# Mutating a minibinder against a DUF7768 domain-containing protein

Target, a DUF7768 domain-containing protein: MKLCYIAGPYRAECALKTSRNVSRAEQMGKRLTLERPEWFPVIPHKNTELWDFDGGLRNVQPEYYLSGTLEVMRRCDAVLVLPDYRRSSGTLAEIAEAERLGIPVYYSVGSIPHGD

Starting minibinder, 74 residues: MSEARFFQRTLRAAFDLINATLEKGVREGENLDAVGRELKITVRKRFKKYFTEQDLQNVFAQLDELVVLYQGEQ

Predicted starting complex, target first:
Amino acid sequence: MKLCYIAGPYRAECALKTSRNVSRAEQMGKRLTLERPEWFPVIPHKNTELWDFDGGLRNVQPEYYLSGTLEVMRRCDAVLVLPDYRRSSGTLAEIAEAERLGIPVYYSVGSIPHGD
Amino acid sequence: MSEARFFQRTLRAAFDLINATLEKGVREGENLDAVGRELKITVRKRFKKYFTEQDLQNVFAQLDELVVLYQGEQ
Repeated sequence: MKLCYIAGPYRAECALKTSRNVSRAEQMGKRLTLERPEWFPVIPHKNTELWDFDGGLRNVQPEYYLSGTLEVMRRCDAVLVLPDYRRSSGTLAEIAEAERLGIPVYYSVGSIPHGD
Repeated sequence: MSEARFFQRTLRAAFDLINATLEKGVREGENLDAVGRELKITVRKRFKKYFTEQDLQNVFAQLDELVVLYQGEQ
């Protein structure tokens, strides 16, 4: 089973856009599962979803989350990028790191190889 | 559960409905403008007790942007 990291916008300034972003990432992960079942989606947006509402975590620095998600991405076999990534500095950083490491980057589910 | 956490979960449910319906529309070759209009009716009916009118208008503005995005992904 190969791992596919779902890269795309996550954190936004308001609950509305954050919820939209997480929903988009999850739907893409489900689509990957249906169309490329040999690939398993890794959806970082869900890993720490709603942690903003835990006051015990208020002092955790943003760098912890970025570093942690980059480390997860480095352990994946590919990256699948959401279409609305261009305005996300976090997503652009993930793409740059994947390219630096030679991890394949795909921009559509249809471009991902079948794993027969 | 705080009111803010509940609100975000409710927004997530609304966008899950929106995105799943639009993706189905793409897959089935539907007119996404029409799908978006029907989605506004469904979202209002299902979520009216959780959202203010302003919340609904904000969600609908994002829905309109999503329709354009899905049309461009075909």

The target site is mostly helical, mixing nonpolar residues (A15, L16, V22, L50, F53) with serines and charged side chains (R20, R24, E26, E49). The binder meets it with helices 1 and 3.

Every structure and binding effect here is a computational prediction, not a measurement. Each mutant is made from, and compared with, the working design, the best binder so far.

## R5→I

Problem: Binder R5, early in helix 1, rests against target F53. Does R5→I help or harm binding?

Solution: It greatly harms predicted binding. No reliable pose emerges, so contacts offer no explanation; β-branched isoleucine may suit the helix poorly.

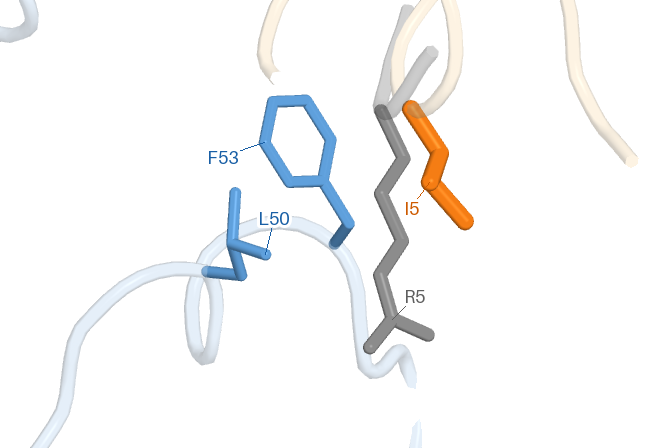
R5→I overlaid on the earlier pose near target L50 and F53, with the old side chain gray, the new orange and target residues blue. These views use one predicted model apiece and draw its polar contacts as dashes; the description keeps to bonds found in a majority of the models.

## R5→E

Problem: R5→E reverses the charge beside target F53. Does this mutant retain less affinity?

Solution: No, it is predicted to hold far more, and becomes the working design. E5 still touches only F53, leaving the gain unexplained by contacts. Negative charge may stabilise the helix's amino-terminal end.

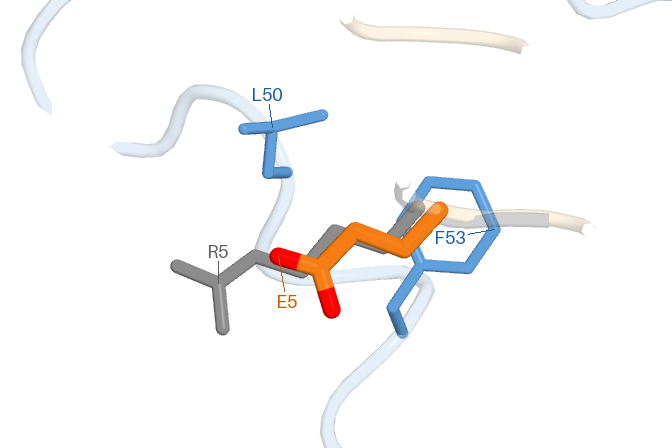
R5→E beside target L50 and F53.

## L11→H

Problem: Binder L11, in helix 1, lies against target A15 and L16. Does L11→H hold the target more firmly?

Solution: No, far less firmly in the model. The binder adopts another pose, with H11 against target Y107. The original nonpolar patch probably prefers leucine.

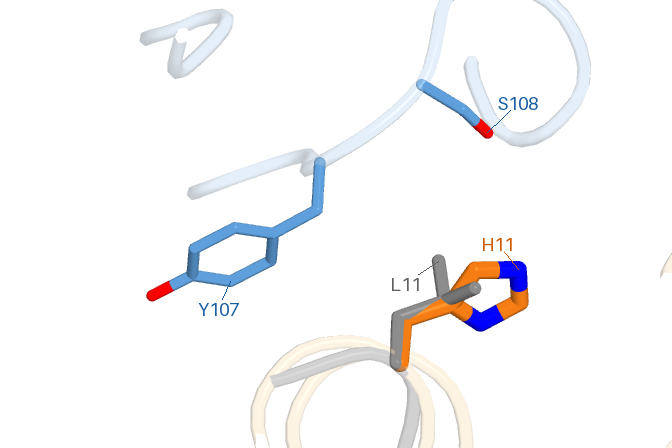
L11→H near target Y107 and S108, with the old binder overlaid on the new pose.

## E5→V

Problem: Binder E5 touches target F53. What does E5→V mean for binding?

Solution: Sharply reduced predicted binding, with no dependable pose. Valine, like isoleucine, is nonpolar and β-branched, suggesting that this class of side chain fits poorly here.

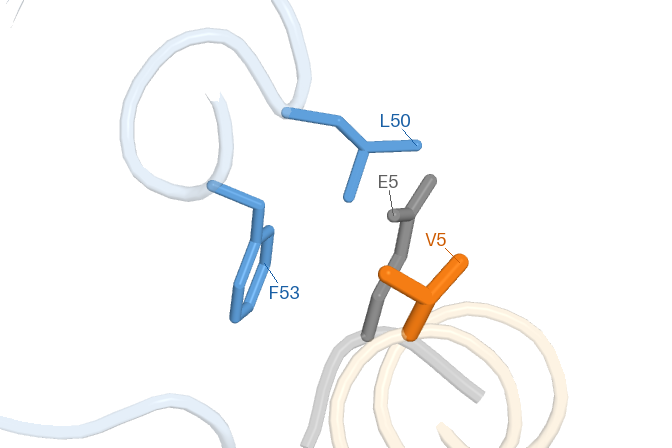
E5→V overlaid on the earlier pose near target L50 and F53.

## L11→E

Problem: L11→E puts an acid where binder leucine meets target A15 and L16. Does affinity go up or down?

Solution: Predicted affinity goes far down. The pose changes, with E11 hydrogen-bonding to target S108, S111 and the Y107 backbone. Burying a charge in the original patch is probably costly.

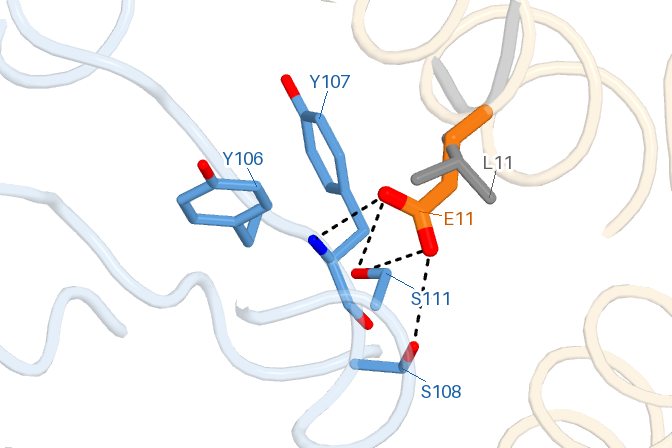
L11→E near target Y107, S108 and S111, with the old binder overlaid on the new pose.

## A4→I

Problem: Binder A4, in helix 1, sits against target F53. Does A4→I help or harm?

Solution: It severely harms modelled binding. The pose is too uncertain to show why, though isoleucine may be too bulky.

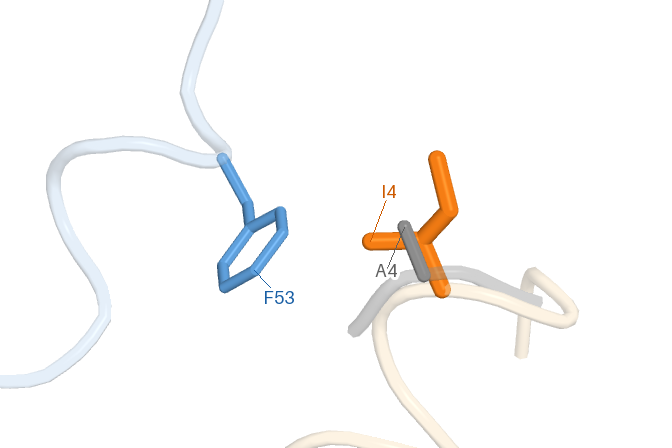
A4→I overlaid on the earlier pose beside target F53.

## E23→I

Problem: Binder E23, further along helix 1, only grazes target Q27 and R31. Does the E23→I mutant retain less affinity?

Solution: Yes, it is predicted to retain less. I23 presses against both residues, but binder L69 loses contact with target R24. An acid probably suits the positive R31 better.

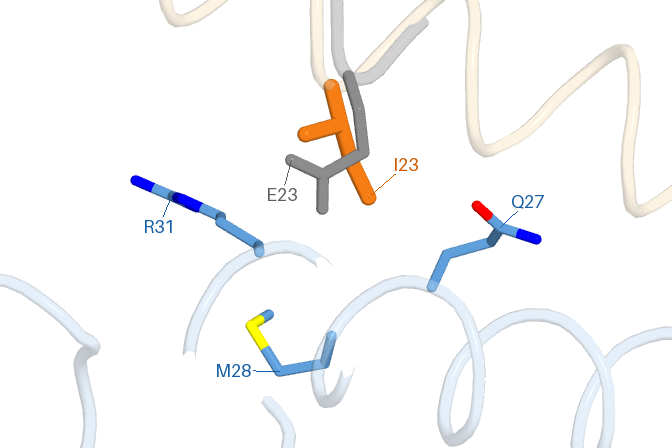
E23→I near target Q27, M28 and R31.

## R12→N

Problem: Binder R12, in helix 1, touches target V22 and S23 and salt-bridges E26 and E49, despite the target's positive K46 nearby. Does R12→N give a firmer hold?

Solution: No, the predicted hold is much weaker, and no trustworthy pose results. Short, neutral asparagine presumably cannot replace the salt bridges.

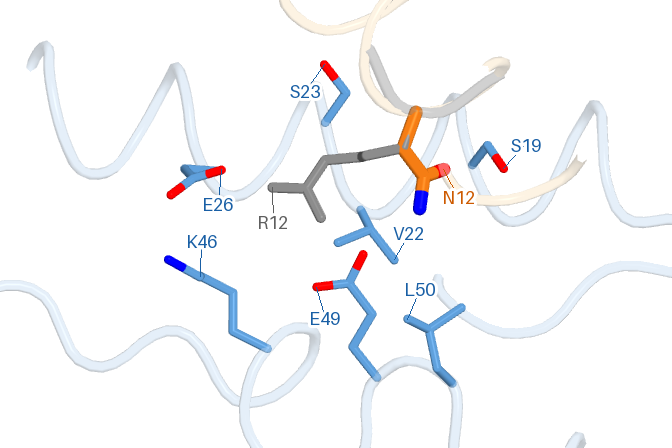
R12→N overlaid on the earlier pose near target V22, S23, E26 and E49.

## N19→D

Problem: Binder N19, in helix 1, hydrogen-bonds to target S23 and touches Q27. How does N19→D affect binding?

Solution: Predicted binding is enhanced, and the mutation joins the working design. D19 keeps the hydrogen bond and nestles against target S23, R24 and Q27. Binder E65 gains a salt bridge to target R20, and binder Y70 a hydrogen bond to target R24. The added negative charge likely complements these arginines.

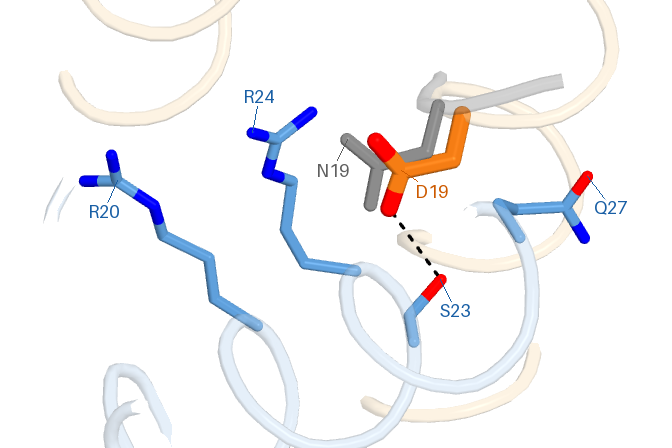
N19→D among target R20, S23, R24 and Q27.

## R12→H

Problem: R12→H replaces the binder arginine bridging target E26 and E49. Which way does affinity move?

Solution: Steeply down, by prediction. H12 touches only target V22, while binder Q8 rearranges its hydrogen bonds. Histidine, shorter and mostly neutral, loses both salt bridges, the likely cause.

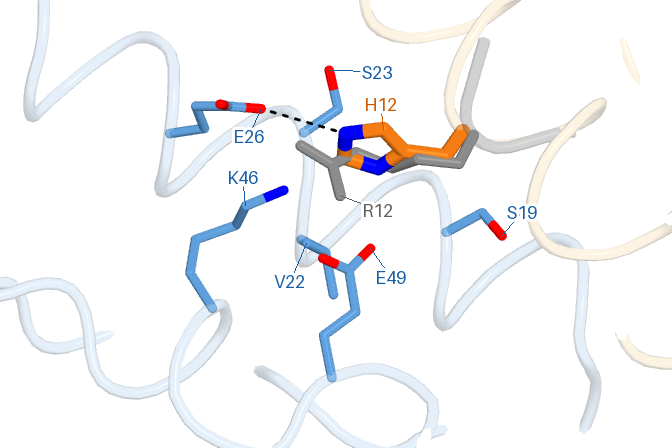
R12→H near target V22, E26 and E49.

## E23→Q

Problem: Binder E23 now contacts target Q27 and salt-bridges R31. Is E23→Q helpful or harmful?

Solution: Harmful to predicted binding. Q23 touches R31 without the bridge, and hydrogen bonds shift, with binder D19 losing its bond to target S23 and binder Y70 its bond to target R24. As with isoleucine, the missing charge seems to matter.

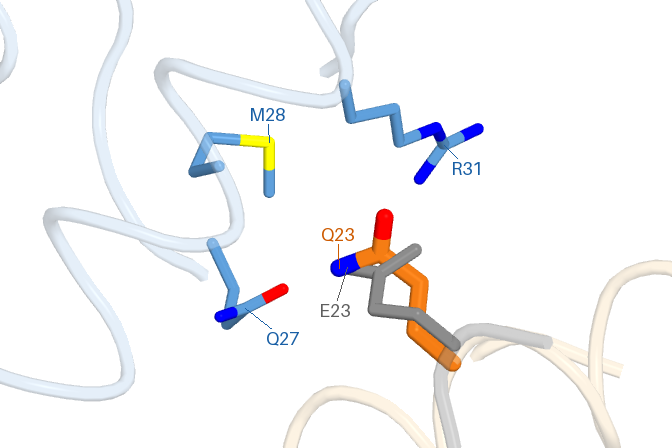
E23→Q near target Q27, M28 and R31.

## N58→D

Problem: Binder N58, in helix 3, just brushes target L16. Does N58→D cost affinity?

Solution: No, computed affinity is about the same, and the working design keeps N58. D58 remains equally peripheral, which may be why its charge matters little.

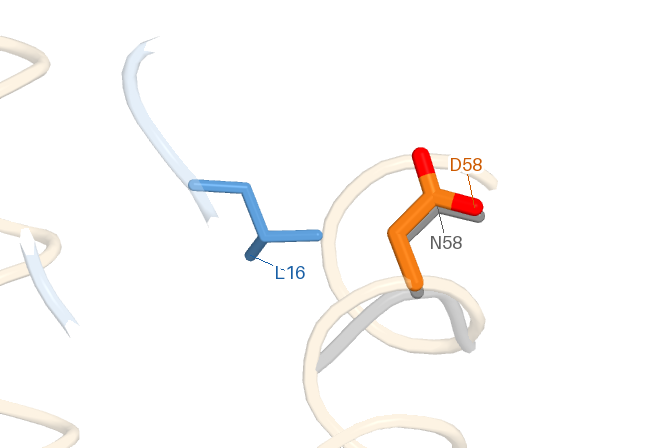
N58→D beside target L16.

## R12→K

Problem: R12→K keeps the positive charge that binder R12 offers target E26 and E49. Is the target bound more firmly?

Solution: No, less firmly in the prediction. K12 retains contact with target V22 and S23 but bridges only E26. Arginine's broad tip appears better able to span both acids.

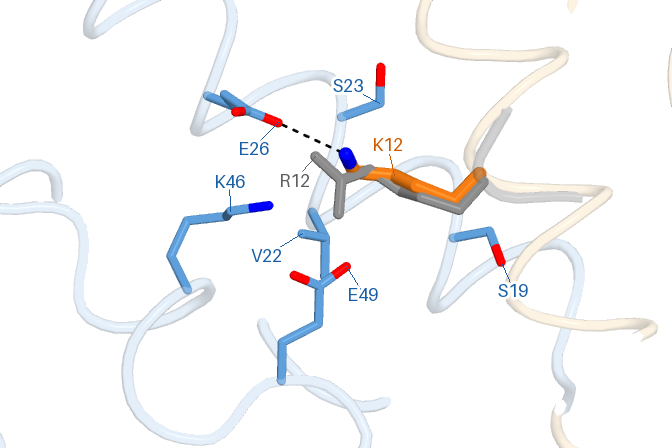
R12→K near target V22, S23, E26 and E49.

## Q62→E

Problem: Binder Q62, in helix 3, lies against target L16 and R20, hydrogen-bonding to the latter. What is the consequence of Q62→E?

Solution: Predicted binding is essentially unaltered, so Q62 stays. E62 keeps the packing and salt-bridges target K17 and R20. The cost of stripping water from these charges may offset their attraction.

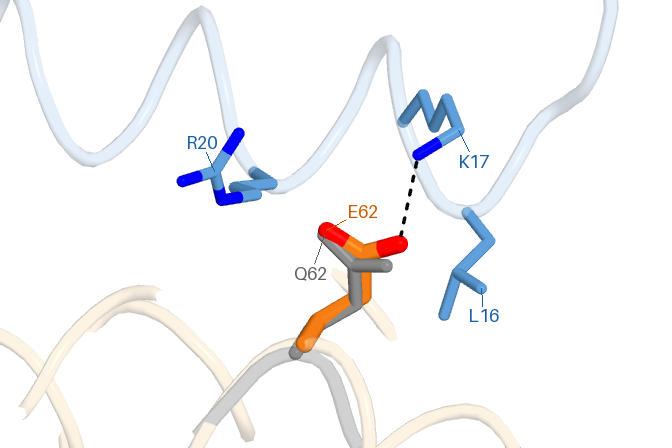
Q62→E beside target L16, K17 and R20.

## D19→Q

Problem: Binder D19 contacts target S23, R24 and Q27. Does D19→Q push affinity up or down?

Solution: Far down, in the model. Q19 keeps those contacts, but binder L66 loses its packing against target R20, and binder Y70 and E73 lose their links to target R24. A longer, neutral side chain may disturb how these arginines meet helix 3.

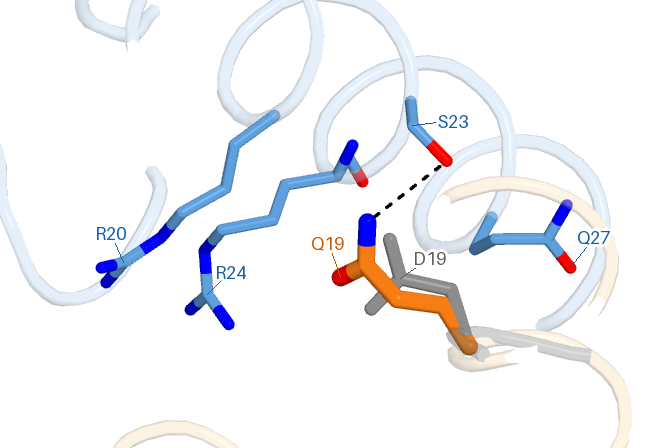
D19→Q among target R20, S23, R24 and Q27.

## D16→K

Problem: Binder D16, in helix 1, hydrogen-bonds to target S23 but lies near the target's negative E26. Does D16→K help or harm?

Solution: Neither, really: predicted binding is similar, and D16 stays. K16 removes the like-charge pairing but keeps only the backbone hydrogen bond to S23, so the effects may cancel.

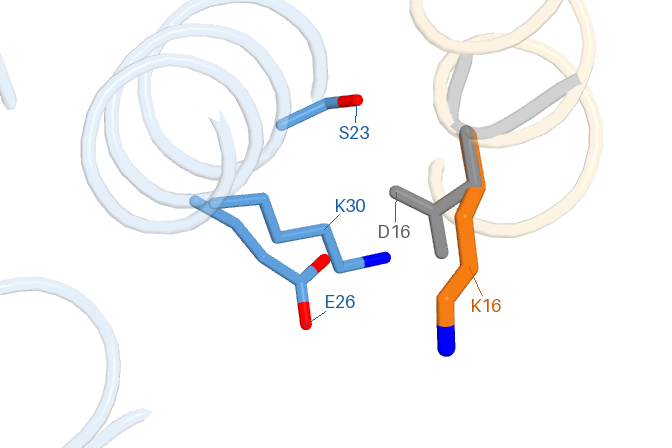
D16→K near target S23, E26 and K30.

## Q8→Y

Problem: Binder Q8, in helix 1, touches target A15, L50 and F53 and has a backbone hydrogen bond with S19. Does the Q8→Y mutant retain less affinity?

Solution: No, it is predicted to hold more, and becomes the working design. Y8 fits against target A15, T18, S19, E49, L50 and F53 and hydrogen-bonds to E49. Binder R9 loses contact with target L50, and hydrogen bonds to target S23 rearrange. The ring probably fills this hollow better.

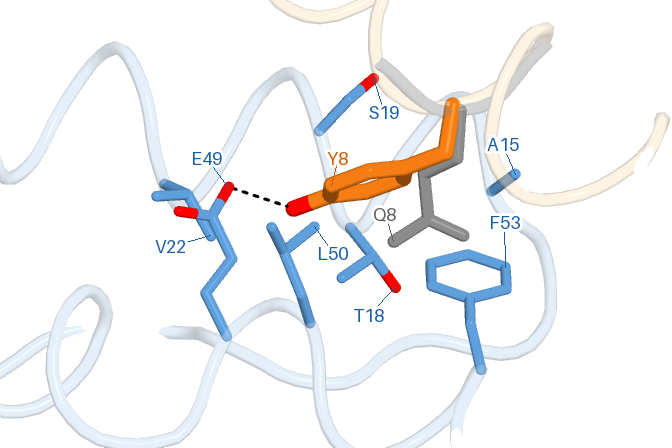
Q8→Y among target A15, T18, S19, E49, L50 and F53.

## Y8→R

Problem: Y8→R removes the binder ring lying between target T18, E49 and F53. Does the grip tighten?

Solution: No, the predicted grip is far weaker. R8 salt-bridges target D52 but gives up T18, S19 and E49, and binder D19 loses a hydrogen bond to the target R24 backbone. The new bridge apparently cannot replace tyrosine's fit.

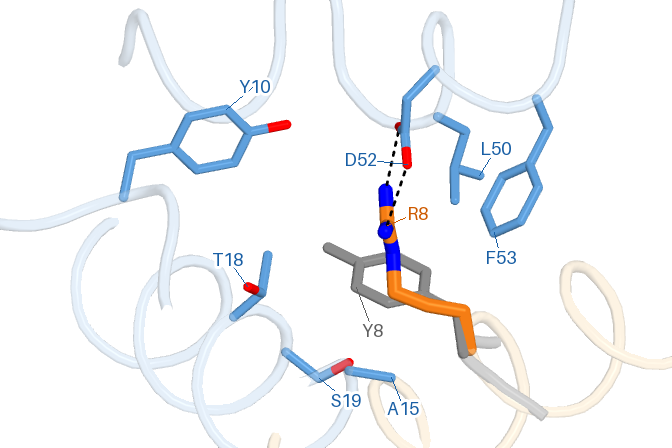
Y8→R near target A15, T18, S19, L50, D52 and F53.

## The final design

The best design carries R5→E, N19→D and Q8→Y. It is predicted to bind far better than the start, with a confidently modelled interface.

Final sequence: MSEAEFFYRTLRAAFDLIDATLEKGVREGENLDAVGRELKITVRKRFKKYFTEQDLQNVFAQLDELVVLYQGEQ

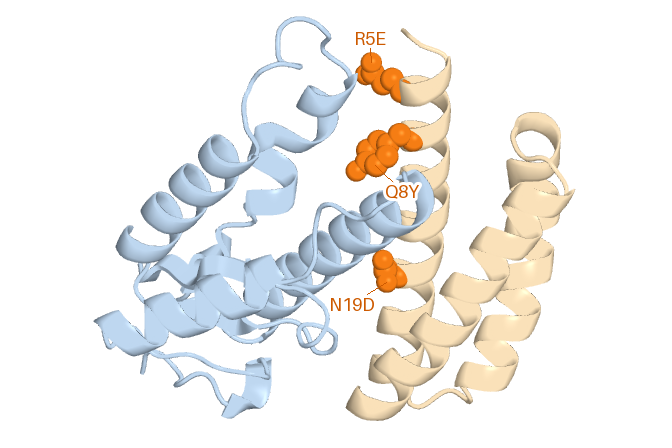
The final complex, with the target pale blue, the binder pale orange and the mutated side chains E5, Y8 and D19 as orange spheres.

## What this target wants

The predictions favor a helix 1 with small alanine at position 4 and glutamate at 5 beside target F53, tyrosine at 8 reaching target E49, and leucine at 11 on target A15 and L16. They favor arginine at 12 to bridge target E26 and E49, aspartate at 19 near target R24, and glutamate at 23 facing target R31. Binder F15 and helix 3 residues Q62, E65 and L66 gather around target R20.

They disfavor isoleucine at binder position 4, β-branched nonpolar residues at 5, arginine at 8, polar residues at 11, shorter side chains at 12, and losing the charge at 19 or 23. The charge changes tried at 16, 58 and 62 make little predicted difference, so an extra salt bridge is no guarantee of improvement.